# Designing a minibinder against an NTF2 family protein

The target is a nuclear transport factor 2 family protein from *Rhodococcus*, and the sequence shown may be one domain of it.

Target: MMAADIKTALNDLIGGSDPLEDVIARHFAPNYRQRTNGIWDDFAGFKEHISYLRDAVRRIDVTVLDEVTDHERYSSRHVVDIVKTDGSLVKQEVYLFGEQNVDGKFTRVEEVTMMLEGTESDRGLGNAR

Starting minibinder: NNDDAPVVVEFRFEENDGDVSDYVQEFANRAIAEDAIEQDADLIGYRADLLRAIIRKNDRDPDERRRAIRFLRLAIRFLKELIRAIRDVLDALD

Here is the predicted structure of the unmutated complex.
Amino acid sequence: MMAADIKTALNDLIGGSDPLEDVIARHFAPNYRQRTNGIWDDFAGFKEHISYLRDAVRRIDVTVLDEVTDHERYSSRHVVDIVKTDGSLVKQEVYLFGEQNVDGKFTRVEEVTMMLEGTESDRGLGNAR
Amino acid sequence: NNDDAPVVVEFRFEENDGDVSDYVQEFANRAIAEDAIEQDADLIGYRADLLRAIIRKNDRDPDERRRAIRFLRLAIRFLKELIRAIRDVLDALD
């Protein structure tokens, strides 16, 4: 049994074509919730956000800069290079603080994003739906 | 009353290699910004506990241990600077 990690989860969520419900169940526990830049989403809001991103994003490349796990506690620092469906580019650095259950699935993620490349309208991408 | 107005927070963050990045975030109102301070402080405590556990344990490769310690210290510093930035904006509104 392999614990979830952010690179694999993001590639499946945004870069893959498997049914979203299957991908979410693979990496995330029931009633998962996340906080992005101070704003909470429950499980339904999270699904809605990812559905939006699957339509808005053509391709992502995830580079993990730092990652540490100890039992239920996960932390990462990563960069996401994004090609939007309109062809524009966005690059974000993300500090992510996660919790995982005994099955290795995320139960909660809290993250802060810093945009390294993009326009002002792209600053809300992490909360878009 | 200004409690309903958005709270815009900006700060510059210098990483371990000298790279400088800008954090920019708009909170919908004062209450949400105050909640973010509390929640980010909880993250600091949780990650300080993780840092102490990694320092105490001798259960991983020495290079991995050094990288984990360096990263967790960076992440804690980031959260502390974020809280300070939010607090400074809220204090200026008072």
């Amino acid at each position: 049994m392999m614990a979830a990690d952010i690179k694999t989860a993001l590639n499946d969520l945004i870069g893959g074509s498997d049914p979203l419900e299957d991908v979410i169940a693979r990496h995330f526990a029931p009633n998962y919730r996340q906080r992005t830049n101070g704003i909470w989403d429950d499980f339904a809001g999270f699904k809605e956000h990812i559905s939006y991103l699957r339509d808005a994003v053509r391709r992502i490349d995830v580079t993990v800069l730092d990652e540490v796990t100890d039992h239920e506690r996960y932390s990462s620092r990563h960069v996401v290079d994004i090609v939007k469906t309109d062809g524009s580019l966005v690059k974000q650095e993300v500090y992510l603080f996660g919790e995982q259950n005994v099955d290795g699935k995320f139960t909660r993620v809290e993250e802060v994003t810093m945009m390294l490349e993009g326009t002002e309208s792209d600053r809300g991408l992490g909360n878009a739906r | 009353n200004n409690d309903d107005a958005p709270v815009v927070v900006e700060f510059r963050f210098e990483e371990n290699d000298g790279d400088v990045s800008d954090y920019v975030q708009e909170f919908a109102n004062r209450a949400i910004a105050e909640d973010a301070i509390e929640q980010d402080a909880d993250l600091i405590g949780y990650r300080a506990d993780l840092l102490r556990a990694i320092i105490r344990k001798n259960d991983r490769d020495p290079d991995e241990r050094r990288r984990a310690i360096r990263f967790l210290r960076l992440a804690i510093r980031f959260l502390k600077e974020l809280i300070r930035a939010i607090r400074d904006v809220l204090d200026a509104l008072d």

Every structure and outcome below is a prediction model's opinion of the interface; nothing here was measured in a lab.

## Strand 2 and the ends of the helices

The first variant was Y23L/Q39S/L82F. In the parent, Y23 on strand 2 packed on target V112 and M114, Q39 on helix 1 lay against target R35 and hydrogen-bonded to target W40, and L82 on helix 2 covered target V112. The three swaps together were predicted to impair binding severely. The model could no longer place the binder with confidence, so no new contacts can be read. Serine is probably too short to reach what Q39 reached, but the swaps cannot be separated. The parent stayed.

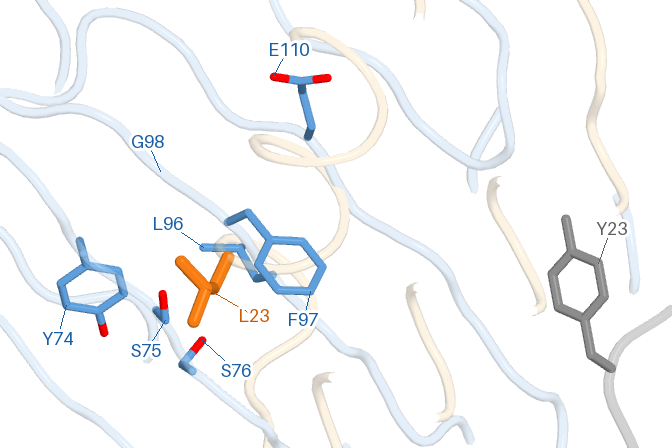
Close-up of Y23L laid onto the earlier design's pose, old side chain gray, new one orange, and target residues including S75, F97 and E110 blue. In every panel, a dashed line is a polar contact in that particular model; only those that persist from model to model count as bonds in the text.

A53K/L72W changed one residue on each helix. A53 made only slight contact with target D70 and R73, while L72 packed on target V68. The predicted effect was again strongly negative, with the binder's placement lost, and the parent was kept. Tryptophan may simply be too bulky beside V68, though K53 could equally have been at fault.

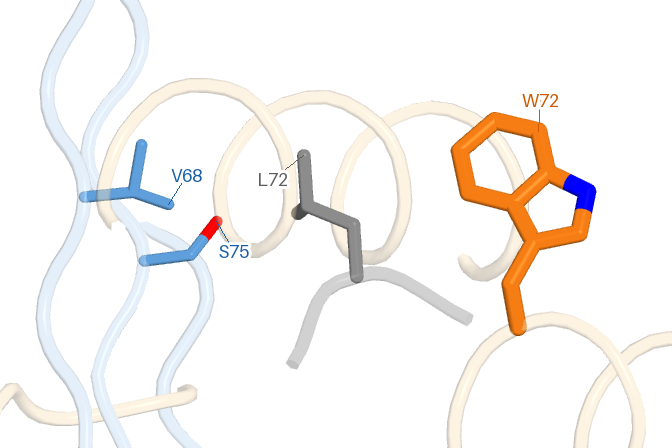
Close-up of L72W laid onto the earlier design's pose, with target V68 and S75 drawn.

Next came S21K/D40E. S21 on strand 2 packed on target M114, and D40 on helix 1 formed a salt bridge with target R35. The modelled interaction got plainly stronger, and both swaps were carried forward. K21 formed a salt bridge with target E93 and packed on E93 and L116, despite having the like charge of target R77 nearby. E40 kept the bridge to R35. Elsewhere, Y23 gained a hydrogen bond to E93 and F11 packed on M114, while E15 lost its hydrogen bond to target Y95. The likely gain was a positive charge opposite E93, but D40E came with it.

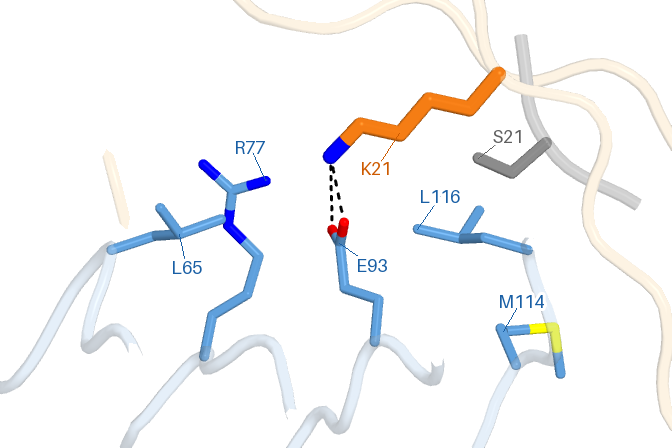
Close-up of S21K, with target L65, R77, E93, M114 and L116 drawn.

V24W/Q25Y/L82F was tried on this new parent. V24 packed on target R123, and its backbone hydrogen-bonded to M115. Q25 hydrogen-bonded to target N37 and packed on N37 and M114; L82 still sat on V112. This variant was predicted to impair binding, and it was dropped. Yet W24 kept V24's contacts, Y25 added hydrogen bonds to the backbone of N37 and G38 along with packing on V112 and T113, and F82 reached M114 as well as V112. Y23 did lose its contacts with Y95, but on balance the contacts do not explain the result.

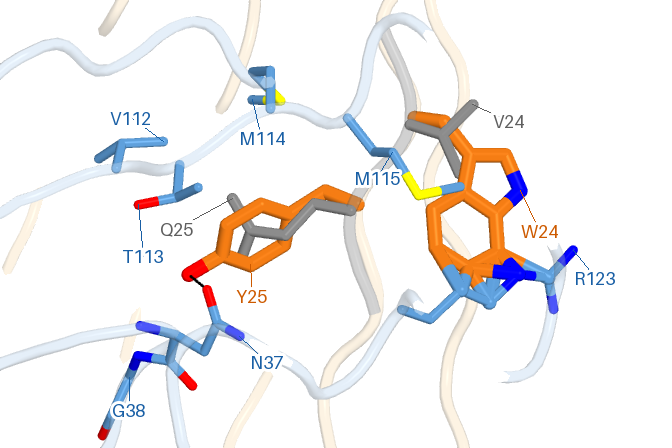
Close-up of V24W and Q25Y, with target N37, G38, V112, T113, M114, M115 and R123 drawn.

## Helix 1 and the loops

Q25K/A36Q/R60Q touched three separate places. Q25 had the N37 and M114 contacts just described, A36 on helix 1 lightly touched target G38, and R60 in a loop made a salt bridge with target D70 and a hydrogen bond to the backbone of T69. The modelled interaction became far weaker, with no reliable placement left to inspect, so the parent stood. Glutamine has no charge with which to hold D70, which may have contributed, but no single swap can be blamed.

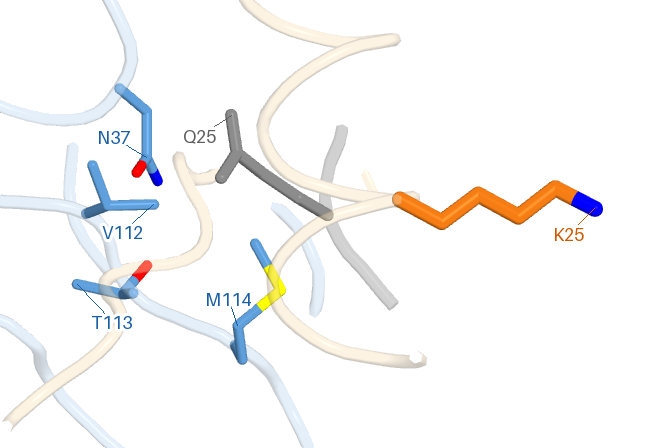
Close-up of Q25K laid onto the earlier design's pose, with target N37, V112, T113 and M114 drawn.

A28E/D49P involved residues with little to lose at the interface: A28, in a loop, had no steady target contact, and D49 on helix 1 only grazed target R73. Even so, the predicted effect was strongly negative. The binder's position became uncertain, and the variant was discarded. Proline is a poor fit for the middle of a helix, so D49P may have disturbed the binder's own fold rather than a contact.

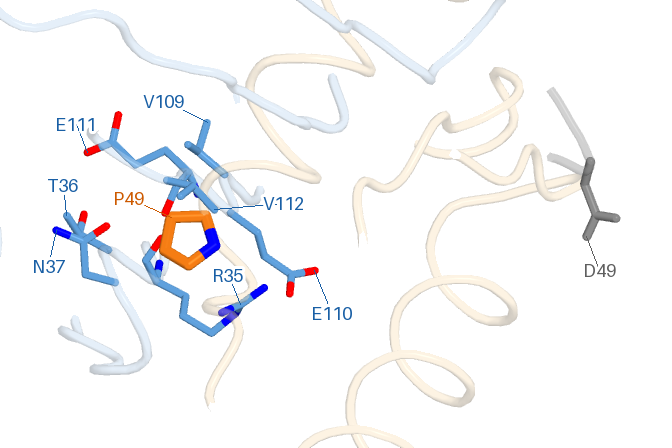
Close-up of D49P laid onto the earlier design's pose, with target residues including R35, N37, E110 and V112 drawn.

L43E/L50H/F78L altered three hydrophobic positions. On helix 1, L43 packed on target F97 and E110, and L50 on D70 and R73; on helix 2, F78 packed on Y95, V112 and M114. Predicted binding was about the same, and the parent was retained. E43 still touched F97 and formed a salt bridge with target R108, but sat near the like charge of E110. H50 shifted to V68, R73, Y74 and S75, with a hydrogen bond to S75. L78 kept all of F78's contacts. At position 43, attraction to R108 and repulsion from E110 may have largely cancelled.

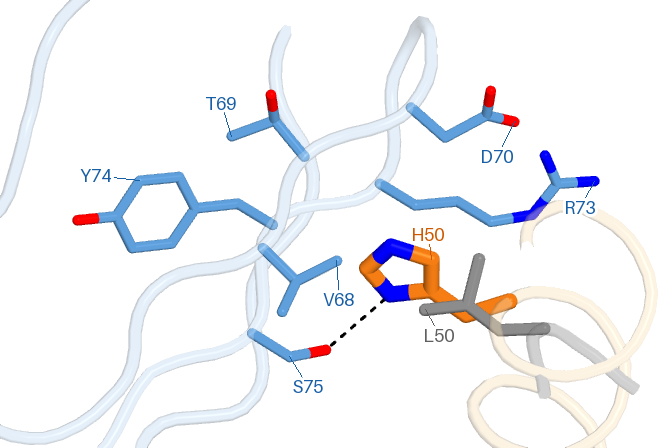
Close-up of L50H, with target V68, T69, D70, R73, Y74 and S75 drawn.

R47F/A53D/L82N followed. R47 on helix 1 hydrogen-bonded to S75 and to the backbone of Y74, and packed on F97. A53 barely met R73, and L82 covered V112. This variant was predicted to improve binding, and all three swaps passed into the parent. F47 packed on S75 and F97, D53 formed a salt bridge with R73 despite lying near the like charge of D70, and N82 packed on M114. Binder E38 also gained a salt bridge with target R35. Y23 lost its contacts with Y95, just as it had in the weaker V24W/Q25Y/L82F variant, so that loss alone was not decisive. A nonpolar side chain against F97 is a plausible part of the gain, though the three swaps were not separated.

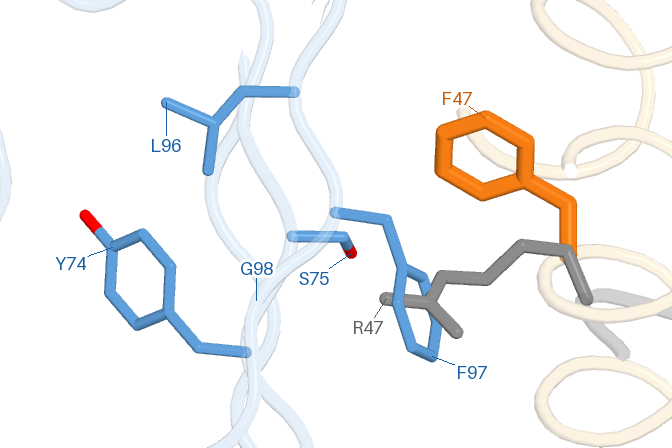
Close-up of R47F, with target Y74, S75, L96, F97 and G98 drawn.

## Strand 1, helix 2 and the turn between them and the target's charges

E15K/E40Q/F71Y began from that parent. E15 on strand 1 held a salt bridge with target R77, near the like charge of E93. E40 now packed on V112, and F71 on helix 2 covered D66, V68, S75, S76 and R77. The predicted effect was neutral, so nothing was carried over. K15 faced R77 with a like charge, and K21 lost its salt bridge with E93. Q40 stayed on V112, while Y71 kept most of the packing and hydrogen-bonded to S75 and to the backbone of S76. Those new hydrogen bonds may have made up for the lost charge pairs.

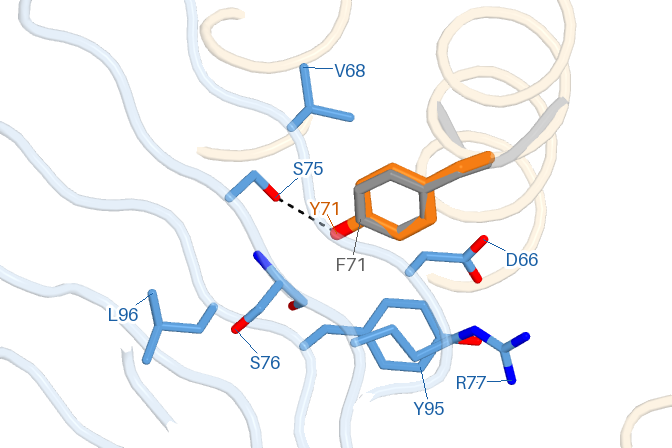
Close-up of F71Y, with target D66, V68, S75, S76, R77, Y95 and L96 drawn.

D49E/N82G was a milder pair. D49 only brushed R73, and N82 packed on M114. Binding was predicted to be essentially unchanged, and the parent remained. E49 touched R73 as lightly as before, and G82 had no steady contact. Q39 gained a hydrogen bond to the backbone of target E111, and Q25 one to the backbone of T113. The side chain of N82 probably contributed little by itself.

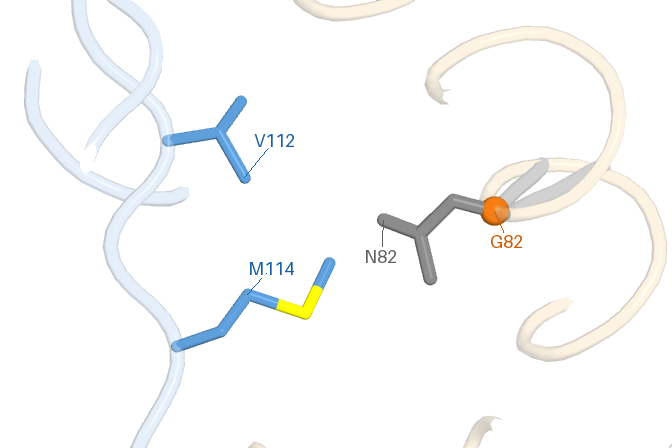
Close-up of N82G, with target V112 and M114 drawn.

F27V/I54V/F71T trimmed three side chains. F27 on strand 2 just touched N37, I54 on helix 1 just touched V68, and F71 had its broad set of contacts. The modelled interaction got weaker, and the variant was set aside. V27 had no steady contact and V54 was much like I54, but T71 kept only D66, which it packed against and hydrogen-bonded. Binder E26 also lost its salt bridge with target R123. Threonine is likely too small to cover the surface that F71 covered.

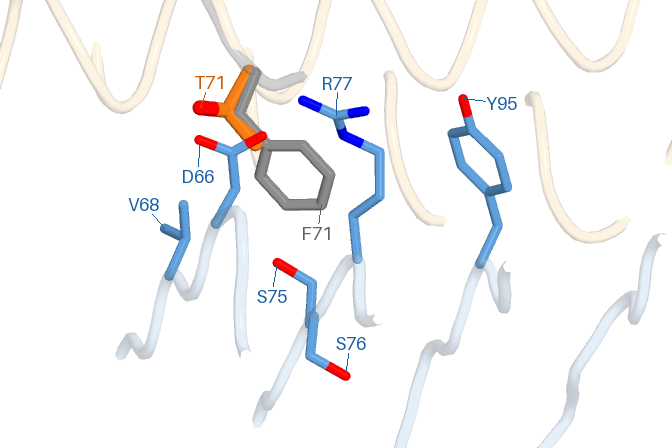
Close-up of F71T, with target D66, V68, S75, S76, R77 and Y95 drawn.

L50I/D53E/L72A went back to the facing sides of the two helices. L50 packed on D70, R73 and F97, D53 held its salt bridge with R73 near D70, and L72 lightly touched S75. There was no appreciable predicted change, and the parent was kept. I50 retained only F97, E53 was left near the like charge of D70 without its bridge to R73, and A72 touched nothing steadily. R60 also lost its salt bridge with D70. New packing by L43 on F97 and F71 on Y95 may have compensated.

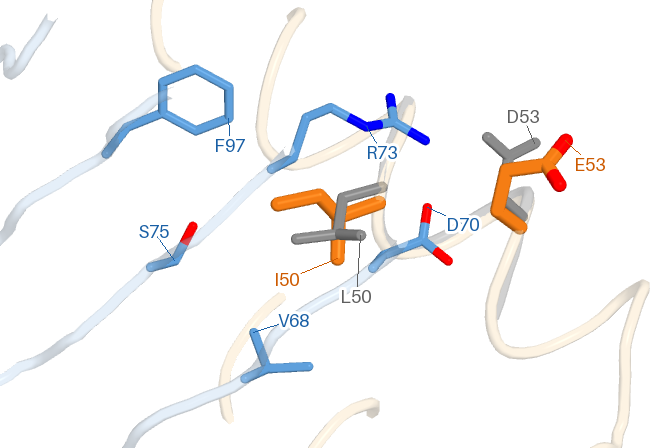
Close-up of L50I and D53E, with target V68, D70, R73, S75 and F97 drawn.

Y23E/F27W/F71Y combined two strand swaps with one on helix 2. Y23 hydrogen-bonded to E93 and packed on E93, M114 and L116; F27 barely met N37; F71 had its usual wide footprint. The variant was predicted to impair binding, and the parent stayed. E23 and W27 had no steady contacts, whereas Y71 kept F71's packing and added hydrogen bonds to S75 and the backbone of S76. E15 lost its salt bridge with R77. Repulsion between E23 and target E93 is a likely cause, but F27W was not tested apart from it.

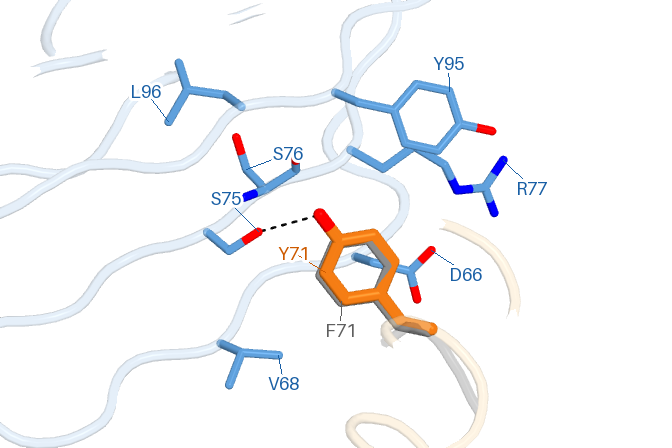
Close-up of F71Y in this variant, with target D66, V68, S75, S76, R77, Y95 and L96 drawn.

## Y23 and the patch around F97

Y23F/Y46K/F47A changed Y23 with its E93, M114 and L116 contacts, Y46 on helix 1, which packed on F97, and F47, which packed on S75 and F97. The model saw no real difference in binding, and none of the swaps was adopted. F23 kept the packing without the hydrogen bond, K46 lay near the like charge of R108, and A47 still touched F97. The hydroxyl of Y23 therefore seems dispensable here.

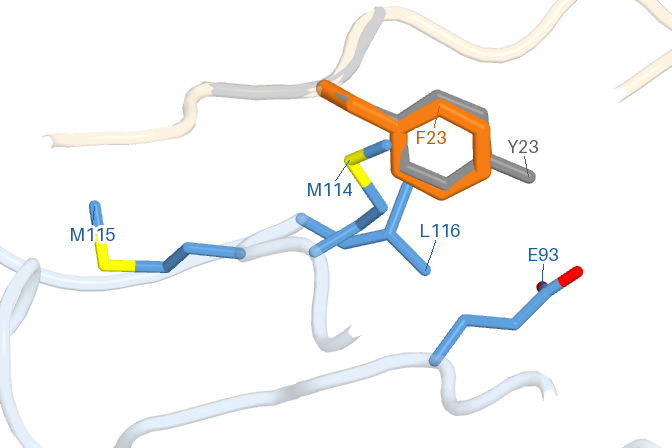
Close-up of Y23F, with target E93, M114, M115 and L116 drawn.

Y46L/F47I/L72F again addressed Y46 on F97 and F47 on S75 and F97, together with L72, which grazed S75. The predicted effect was close to nil, leaving the parent in place. L46 moved to R73, I47 held on to F97, and F72 packed on V68 and S75. D53 lost its salt bridge with R73, while L43 gained packing on F97 and E110. The larger ring at 72 probably explains its wider contact, which brought no predicted benefit.

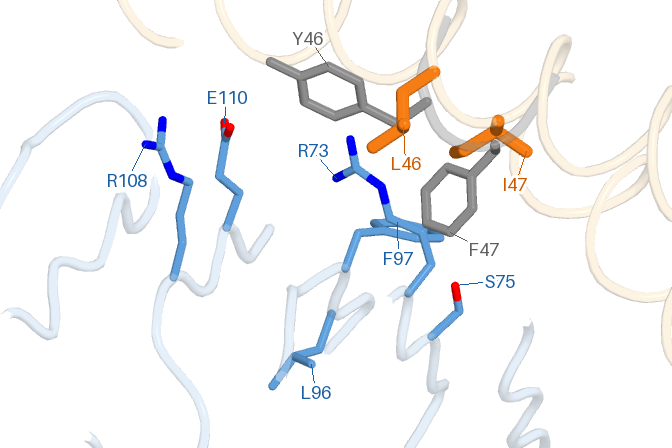
Close-up of Y46L and F47I, with target R73, S75, L96, F97, R108 and E110 drawn.

D35Y/A36T/Q39D lay along the start of helix 1. D35 packed on G38, A36 lightly touched N37 and G38, and Q39 packed on R35 and hydrogen-bonded to the backbone of R35 and G38. The predicted effect was strongly negative: the model lost a dependable placement, and the variant was rejected. Aspartate is shorter than glutamine and may not have spanned the same gap, though D35Y or A36T could also have done the damage.

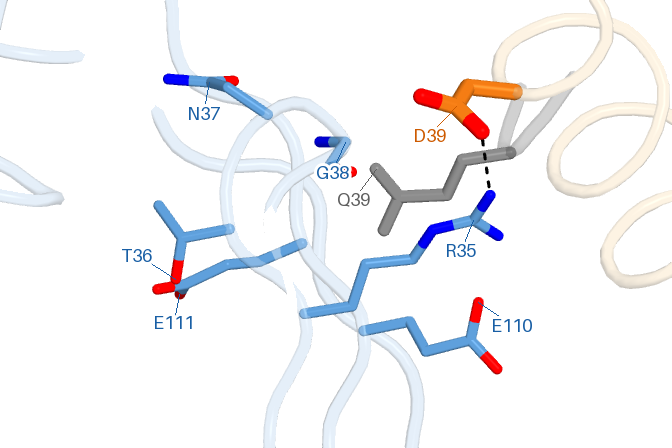
Close-up of Q39D laid onto the earlier design's pose, with target R35, T36, N37, G38, E110 and E111 drawn.

F47V/L72S replaced F47, on S75 and F97, and L72, with its faint touch on S75. Predicted binding held level, and the parent was unchanged. V47 kept F97 but not S75, and S72 had no steady contact. L50 lost its packing on F97 while L43 gained some. A smaller nonpolar side chain at 47 was apparently enough to occupy F97.

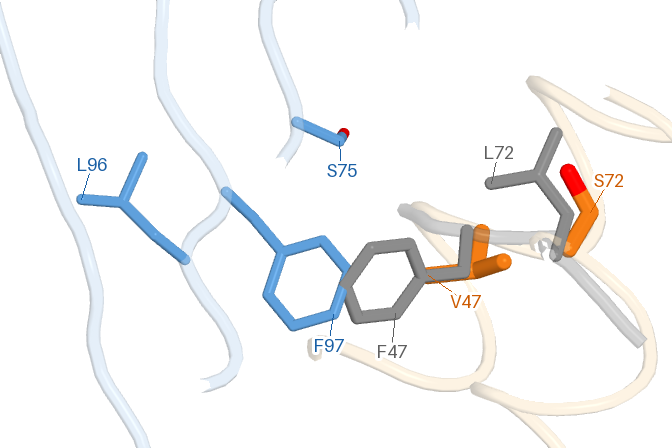
Close-up of F47V and L72S, with target S75, L96 and F97 drawn.

Y23T/L43I/L74F acted on strand 2 and both helices. Y23 had its contacts with E93, M114 and L116, L43 lightly touched F97, E110 and V112, and L74 on helix 2 packed on R77. The modelled interaction was neither stronger nor weaker, and the variant was not kept. T23 still packed on M114 and L116 but left E93, I43 packed on E110, and F74 added Y95 to R77. E15 lost its salt bridge with R77. The extra aromatic contact at 74 may have offset some of the losses.

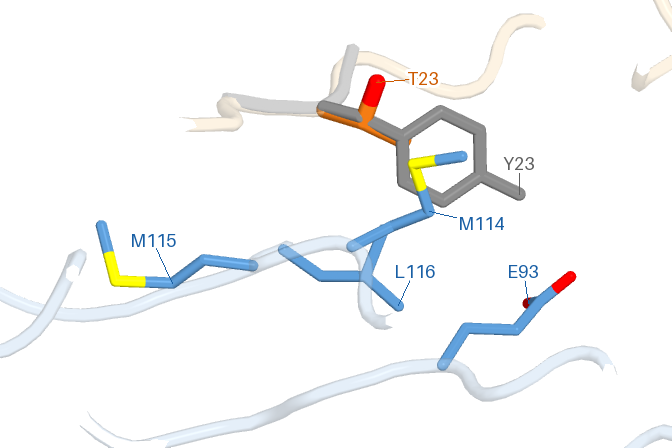
Close-up of Y23T, with target E93, M114, M115 and L116 drawn.

L50M/F78Y concerned L50, packed on D70, R73 and F97, and F78, packed on Y95 and M114. Predicted binding was on a par with the parent, which was retained. M50 touched V68, R73, S75 and F97, and Y78 kept F78's two partners. Both replacements are still largely hydrophobic, which probably explains why little changed.

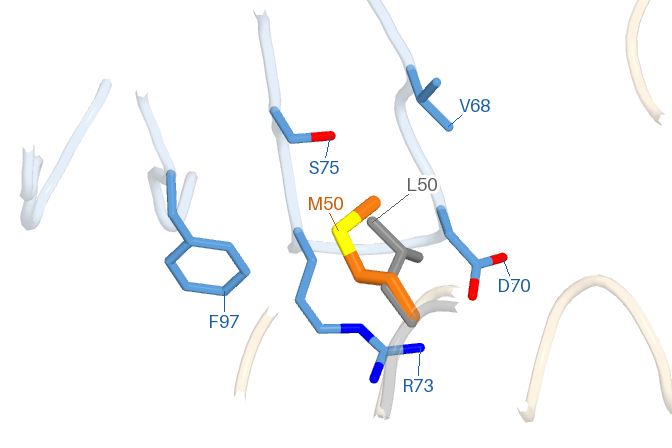
Close-up of L50M, with target V68, D70, R73, S75 and F97 drawn.

## The final design

The best design was the parent that emerged from R47F/A53D/L82N. It differs from the start by S21K, D40E, R47F, A53D and L82N, and its predicted binding is far better than the starting design's.

Final design: NNDDAPVVVEFRFEENDGDVKDYVQEFANRAIAEDAIEQEADLIGYFADLLRDIIRKNDRDPDERRRAIRFLRLAIRFLKENIRAIRDVLDALD

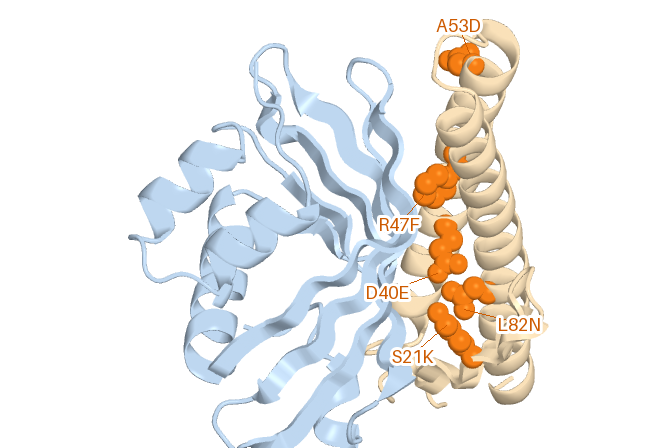
The whole final complex, with the target pale blue, the binder pale orange, and the side chains that differ from the start shown as orange spheres.

## What this target wants from a binder

The predictions favor charges matched to the target's own. A lysine at 21 faces E93, acids at 15, 38 and 53 face R77, R35 and R73, and basic residues at 57 and 60 face D70. Not every pair is essential: E15K and D53E, each in company, left the prediction level. An acid at 23, near E93, looks risky, as does a neutral residue at 60, though each was tested only alongside other swaps.

Around F97, a nonpolar side chain at 47 is favored. Phenylalanine, alanine, isoleucine and valine were predicted to be about equal there, so an aromatic ring is not required. Position 50 accepted several side chains, including histidine. At 71, a broad aromatic covering D66 through R77 is the safer choice: tyrosine stood in for phenylalanine without a predicted cost in one variant, while threonine appeared in a weaker one.

At 23, tyrosine, phenylalanine and threonine all seemed workable over M114 and L116. Q39 deserves protection, since both variants that shortened it were predicted to be far worse, though never with that swap alone. Position 72 tolerated alanine, serine and phenylalanine, but tryptophan appeared only in a failed combination. Proline inside helix 1 is also best avoided.

Finally, more contacts did not guarantee a better prediction: V24W/Q25Y/L82F added several and was still ranked lower. Testing the five retained swaps one at a time would show which of them matter.